Mutating a minibinder against a Streptomyces LuxR-related regulator

The target was a LuxR C-terminal-related transcriptional regulator from Streptomyces, possibly a single domain of it.

Target sequence: MTGPGRPRLGERRRGGRGAGRGRDAEAALSRIEELTLAERDVLRLLGTGLSNAEIAGQLYLSAGTVKAHISRTLTRTGCANRVQAAVLAHDVGLLNDR

Starting sequence of the 64-residue minibinder: MLEEILKMSNKELFEYFKKEYGKNPKKFSEEFSKMQERGKKEGKLSDDQADTFFALFVAALKAQ

This is the structural model for those sequences.
Amino acid sequence: MTGPGRPRLGERRRGGRGAGRGRDAEAALSRIEELTLAERDVLRLLGTGLSNAEIAGQLYLSAGTVKAHISRTLTRTGCANRVQAAVLAHDVGLLNDR
Amino acid sequence: MLEEILKMSNKELFEYFKKEYGKNPKKFSEEFSKMQERGKKEGKLSDDQADTFFALFVAALKAQ
């Protein structure tokens, strides 16, 4: 008869990435999937702590355009404010993505 | 929270945010968010102060 499906683990291998967080990560990633590239850039920059004026300068956009992008990004991600957006960006790893 | 943090230097704020975030990330993020919104609504938090506090909050988040 077949034994258990798991090897006896003669190797002490640890795959290592916290396999138990798939549901939270999947939900977080789904919240950003429909963002335009500009909105994703805004979310990433919010996650670095920049003000609206600083984001506008880095993206070569007007302050009004940045404000509109932030508003739309908050709506699409279900964030009530930029603090929640910055935490979201951190949780999905946008800050660590080159 | 606002009355206390308005008296702090940027260095003190960063250490305070780092400490409090580390205790309970979700709860502190919610409290910080409420402080920002309430401070602006009540006219006690300028846009520049809000930007500074946000930058220090994110720095504390990244320092975890």

Every structure and every mutational effect described here was inferred from computer predictions, and none was measured.

Variant 1. We begin with four mutations in the binder: F to S at position 32, S to T at 33, F to W at 54 and V to N at 58. The result was a large predicted loss, and the binder could no longer be placed reliably on the target. In the starting design, F32 and S33 of helix 3 rested against the target's V83. On helix 4, F54 sat among the target's L46, G49, R82, V83 and A86, while V58 covered T48 and G49. Making two nonpolar contact residues polar while enlarging a third may have spoiled this fit, but no single mutation could be blamed.

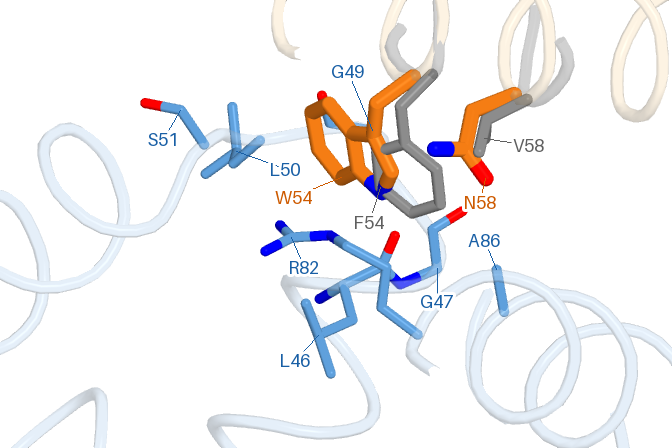
F to W at 54 and V to N at 58, overlaid on the earlier pose near target L46, G49, R82 and A86, with old side chains gray, new ones orange and target residues blue. Dashes in these pictures mark polar contacts in a single prediction; only those that persist from model to model count as bonds in the text.

Variant 2. Again from the starting design, the mutations were S to D at position 29, F to M at 54, A to G at 55 and L to Q at 61. Computed binding fell sharply, leaving no dependable model of the complex. The binder's S29 had grazed the target's V83 and V87, A55 had grazed G49, and L61 had leaned on V87 and H90. The variant put a charge and an amide beside target valines, removed the ring at 54 and introduced a glycine, which tends to loosen helices. Any of these could have contributed.

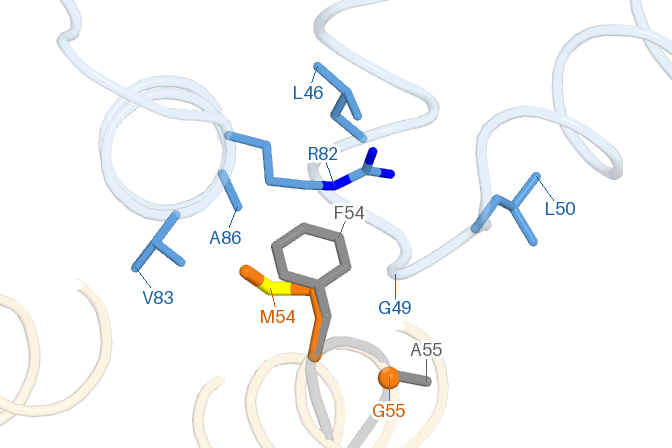
F to M at 54 and A to G at 55, overlaid on the earlier pose beside target L46, G49, R82, V83 and A86.

Variant 3. This one combined F to Q at position 32, S to E at 33, V to G at 58 and L to I at 61. It was predicted to bind far more weakly, and its position on the target was uncertain. Both binder residues that had met the target's V83 from helix 3 were now long and polar, a poor match for a valine. Glycine also left no side chain to cover the target's T48 and G49. These were plausible costs, though they could not be separated.

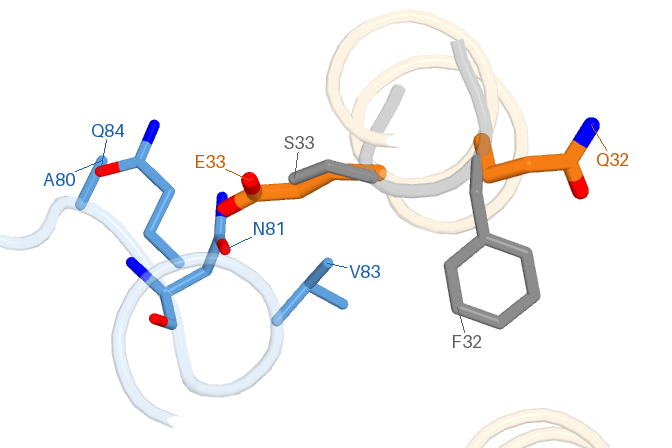
S to E at 33 and F to Q at 32, overlaid on the earlier pose near target N81, V83 and Q84.

Variant 4. A single mutation, L to N at position 61, was predicted to be strongly deleterious. Leucine had lain against the target's V87 and H90, whereas with asparagine no trustworthy pose emerged. The two side chains are similar in shape, but an amide gives up favorable interactions with water when it is buried. That suggested this end of helix 4 needed a nonpolar surface to offer the target.

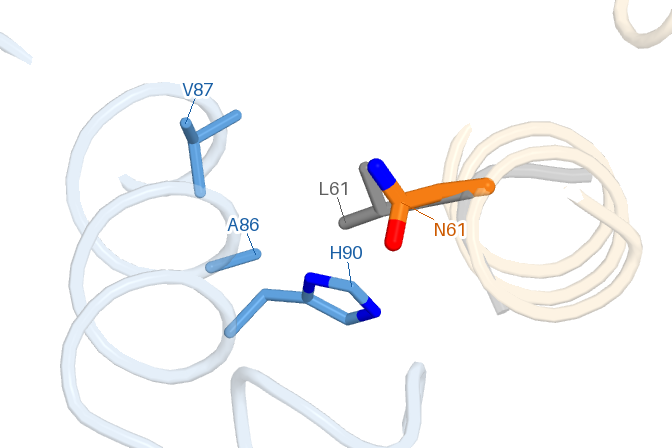
L to N at 61, overlaid on the earlier pose next to target A86, V87 and H90.

Variant 5. Changing D to F at position 51 gave a large predicted loss. The binder's D51 had been in contact with S51 of the target, a loop residue that happens to share its number. With phenylalanine there, the docking became unreliable. A bulky aromatic ring was probably a poor partner for that small, polar residue.

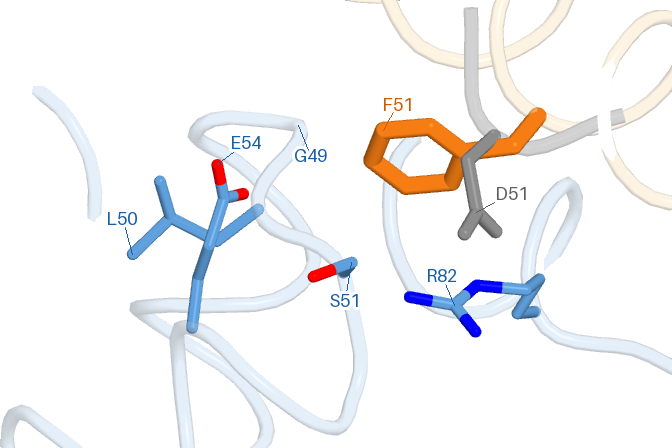
D to F at 51, with target G49, L50, S51, E54 and R82.

Variant 6. With S to K at position 33, computed binding dropped steeply, and again no convincing arrangement was found. The binder's small serine had fitted against the target's V83. Lysine is much longer and carries a charge, so it may have crowded this spot or been hard to keep hydrated there.

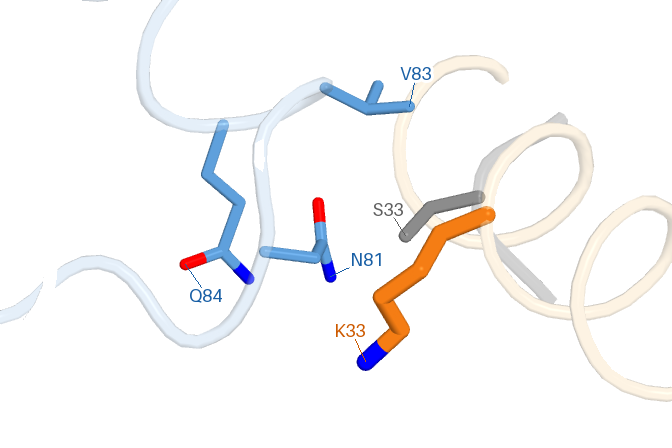
S to K at 33, with target N81, V83 and Q84.

Variant 7. Here F to W at position 54 was tested alone, and it was predicted to bind much more weakly. Yet the tryptophan still met the target's L46, G49, R82, V83 and A86, and it added a hydrogen bond to the backbone of L50. Elsewhere, the binder's V58 picked up target G47 and L61 picked up A86, while F57 lost its contact with V87. The larger ring may have shifted helix 4, but the contacts did not explain so large a drop. An extra hydrogen bond was no guarantee of a better design.

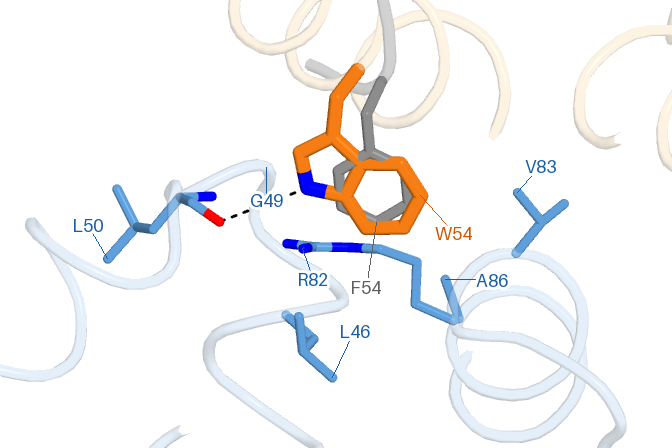
F to W at 54, among target L46, G49, L50, R82, V83 and A86.

Variant 8. Four mutations were made along helix 4: A to L at position 55, V to A at 58, L to F at 61 and K to M at 62. Together they were predicted to be highly deleterious, with no settled binding mode. The binder's A55 had only brushed the target's G49, and K62 had brushed G47 and L95. All the new side chains were nonpolar, but bulk was added at 55 and 61 and removed at 58. The helix face may therefore have stopped matching the target's shape.

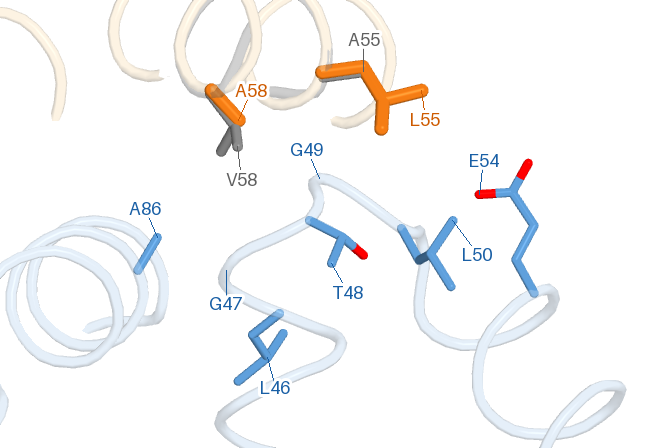
A to L at 55 and V to A at 58, overlaid on the earlier pose near target G47, T48, G49 and L50.

Variant 9. The mutation F to P at position 57 sent computed binding far down and left the pose in doubt. The binder's F57 had spanned the target's V83 and V87, which lie one helical turn apart. Proline removed that broad ring, and it also lacks the backbone NH needed for hydrogen bonding within a helix. The loss could have come from the missing contact, a distorted helix 4, or both.

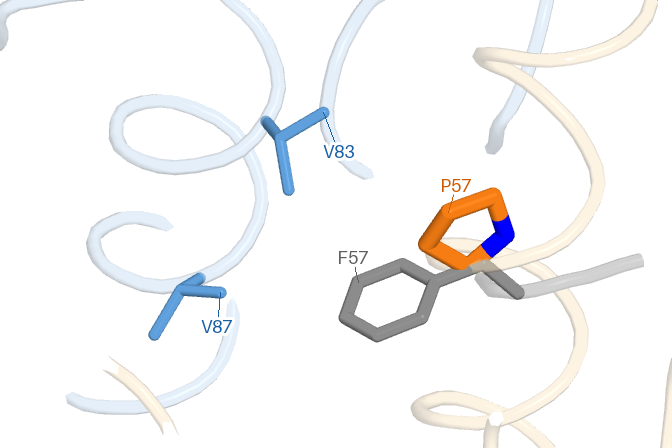
F to P at 57, opposite target V83 and V87.

Variant 10. This variant carried F to R at position 54, A to T at 55, V to P at 58 and L to F at 61. A large loss was predicted, and the complex could not be modelled with confidence. Arginine brought a positive charge to a mostly nonpolar site bordered by the target's own R82. Proline, replacing the valine that had covered T48 and G49, could have kinked the binder's helix. None of the four was isolated, and the starting sequence remained the best design so far.

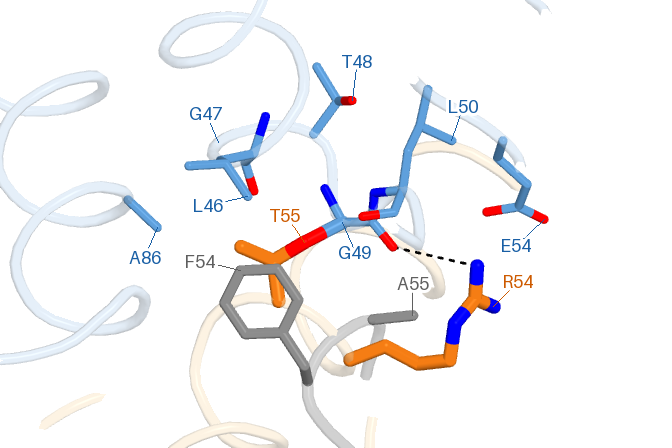
F to R at 54 and A to T at 55, near target L46, G49, L50 and A86.

Variant 11. The mutation L to M at position 61 produced a predicted gain. Methionine lay against the same target residues as leucine, V87 and H90, so no new partner accounted for it. Unlike the asparagine tried earlier, it kept the position nonpolar, and its longer, unbranched chain may have settled more comfortably between the valine and the histidine ring. M61 was carried forward in the best design so far.

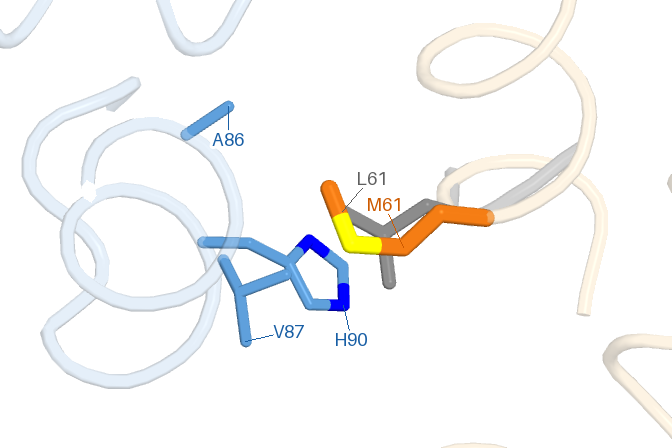
L to M at 61, with target A86, V87 and H90.

Variant 12. On that background, S to T at position 29 was predicted to be beneficial. Like serine, threonine made only glancing contact with the target's V83 and V87. Its extra methyl group might suit those nonpolar neighbors, but the contacts showed no clear reason for the gain. The best design so far now held both T29 and M61.

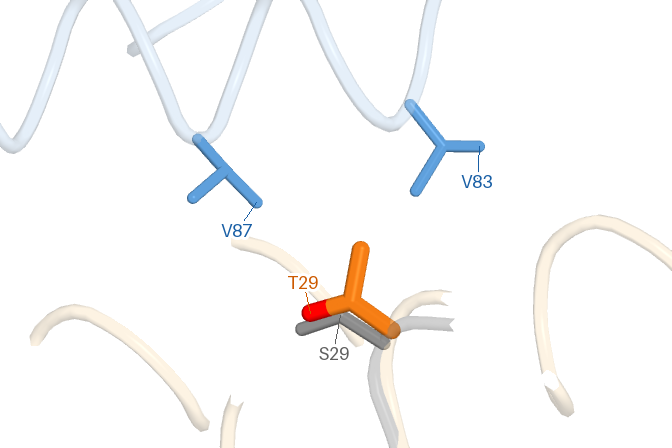
S to T at 29, near target V83 and V87.

Variant 13. Next came S to T at position 33, E to Y at 37, F to S at 54 and A to Q at 55. This variant was predicted to bind far more weakly and had no reliable placement. In the best design so far, the binder's S33 formed a hydrogen bond to the target's N81, with E37 just reaching the same residue. Both were altered, and serine at 54 could hardly fill the space between the target's L46, V83 and A86. That missing ring was a likely cause, though the other mutations may have shared in the loss.

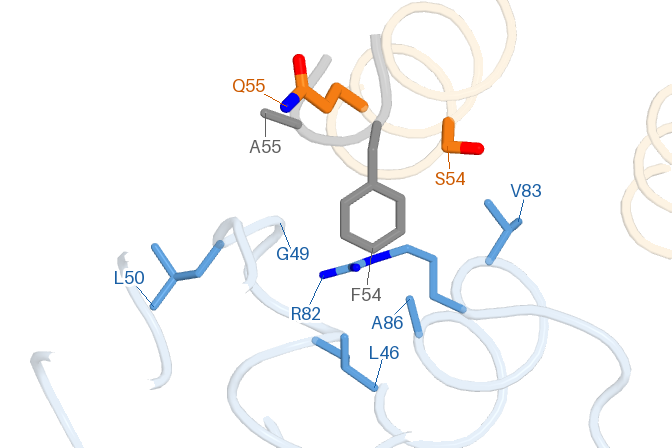
F to S at 54 and A to Q at 55, with target L46, G49, R82, V83 and A86.

Variant 14. For M to T at position 61, the predicted loss was large. Methionine had rested on the target's V87 and H90, while threonine lost V87 and only skimmed H90. It was probably too short and too polar for the site. Taken with the leucine and asparagine results, this pointed to a need for both reach and hydrophobic character, and M61 stayed.

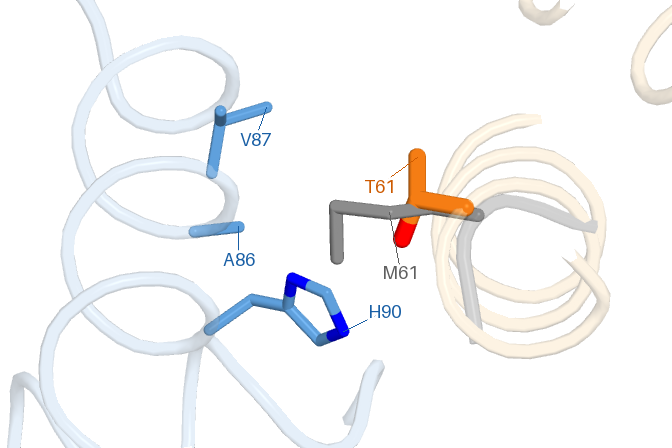
M to T at 61, beside target A86, V87 and H90.

Variant 15. Computed binding went down with D to T at position 51, though less severely than it had with phenylalanine. The binder's close contact with target S51 faded to a slight one. The binder's T29 now sat more fully against target V87, but this did not rescue the variant. Threonine branches close to the backbone and may not have reached the loop as aspartate did, so the mutation was not kept.

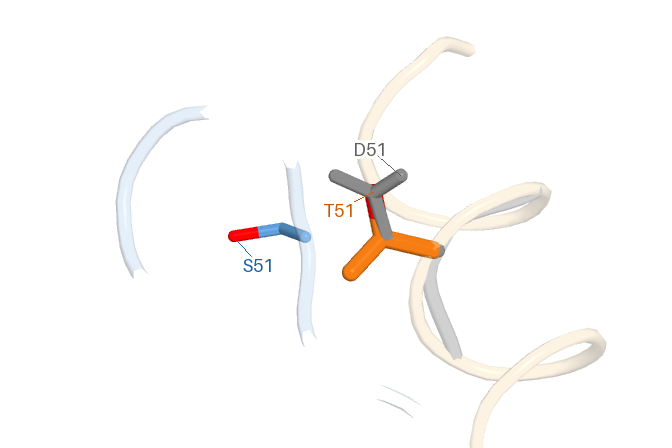
D to T at 51, with the old binder overlaid on the new pose beside target S51.

Variant 16. The mutations were D to N at position 51, V to T at 58, A to K at 59 and K to R at 62. This combination was predicted to bind more tightly than the best design so far. Asparagine, close to aspartate in shape, preserved the contact with the target's S51. T58 lay against target G47 and G49, where valine had met T48 and G49. R62 rested on target L95, whereas lysine had only grazed G47, T48 and H90. Position 59 made no steady contact before or after. Elsewhere, the binder's T29 settled onto target V87 and M61 reached A86. Broader coverage may explain the gain, but no one mutation could take the credit, and all four were kept.

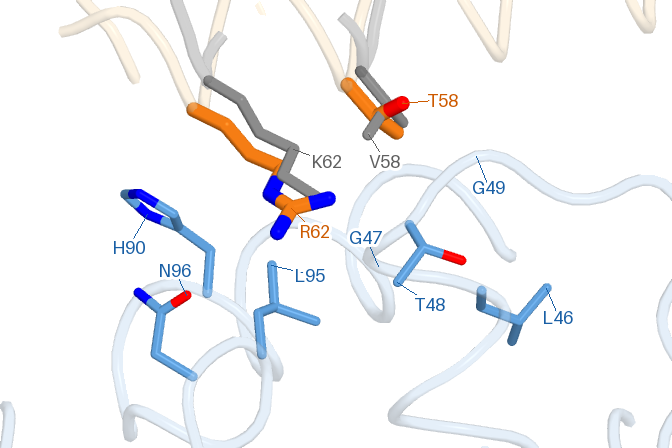
V to T at 58 and K to R at 62, with target G47, T48, G49, H90 and L95.

Variant 16 was the best design overall. It carried T29, N51, T58, K59, M61 and R62, had a confidently modelled interface, and was predicted to bind far more tightly than the starting design.

Final sequence: MLEEILKMSNKELFEYFKKEYGKNPKKFTEEFSKMQERGKKEGKLSDDQANTFFALFTKAMRAQ

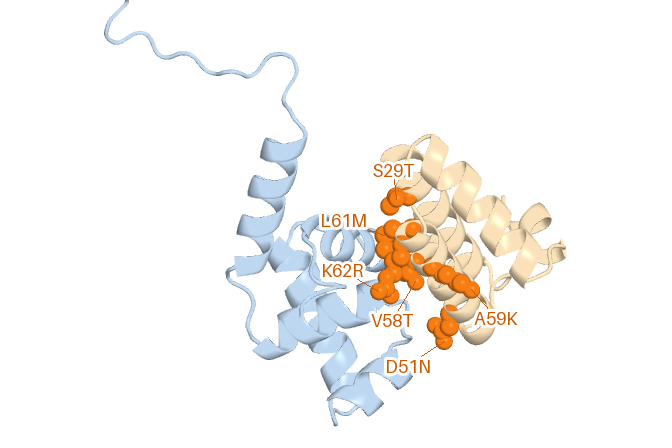
The whole final complex, with the target pale blue, the binder pale orange and side chains that differ from the start shown as orange spheres.

So what did this target want from a binder? The predictions favored nonpolar cover for its helical V83, A86, V87 and H90. The binder supplied this through F32 against V83, F57 across V83 and V87, and a long, flexible M61 against A86, V87 and H90. At the center, F54 met the target's L46, G49, R82, V83 and A86, and even tryptophan was a poor substitute.

Around that core, the predictions favored modest polar side chains on the binder: threonine at 29 beside target V87, serine at 33 hydrogen bonding to N81, and aspartate or asparagine at 51 against S51. Threonine at 58, over the target's G47 and G49, and arginine at 62, against L95, were supported only as part of a combination. The predictions argued against short polar residues at 61, lysine at 33, phenylalanine or threonine at 51, and proline at 57. Every variant that replaced F32 or F54 also fared badly, although F32 was never changed alone.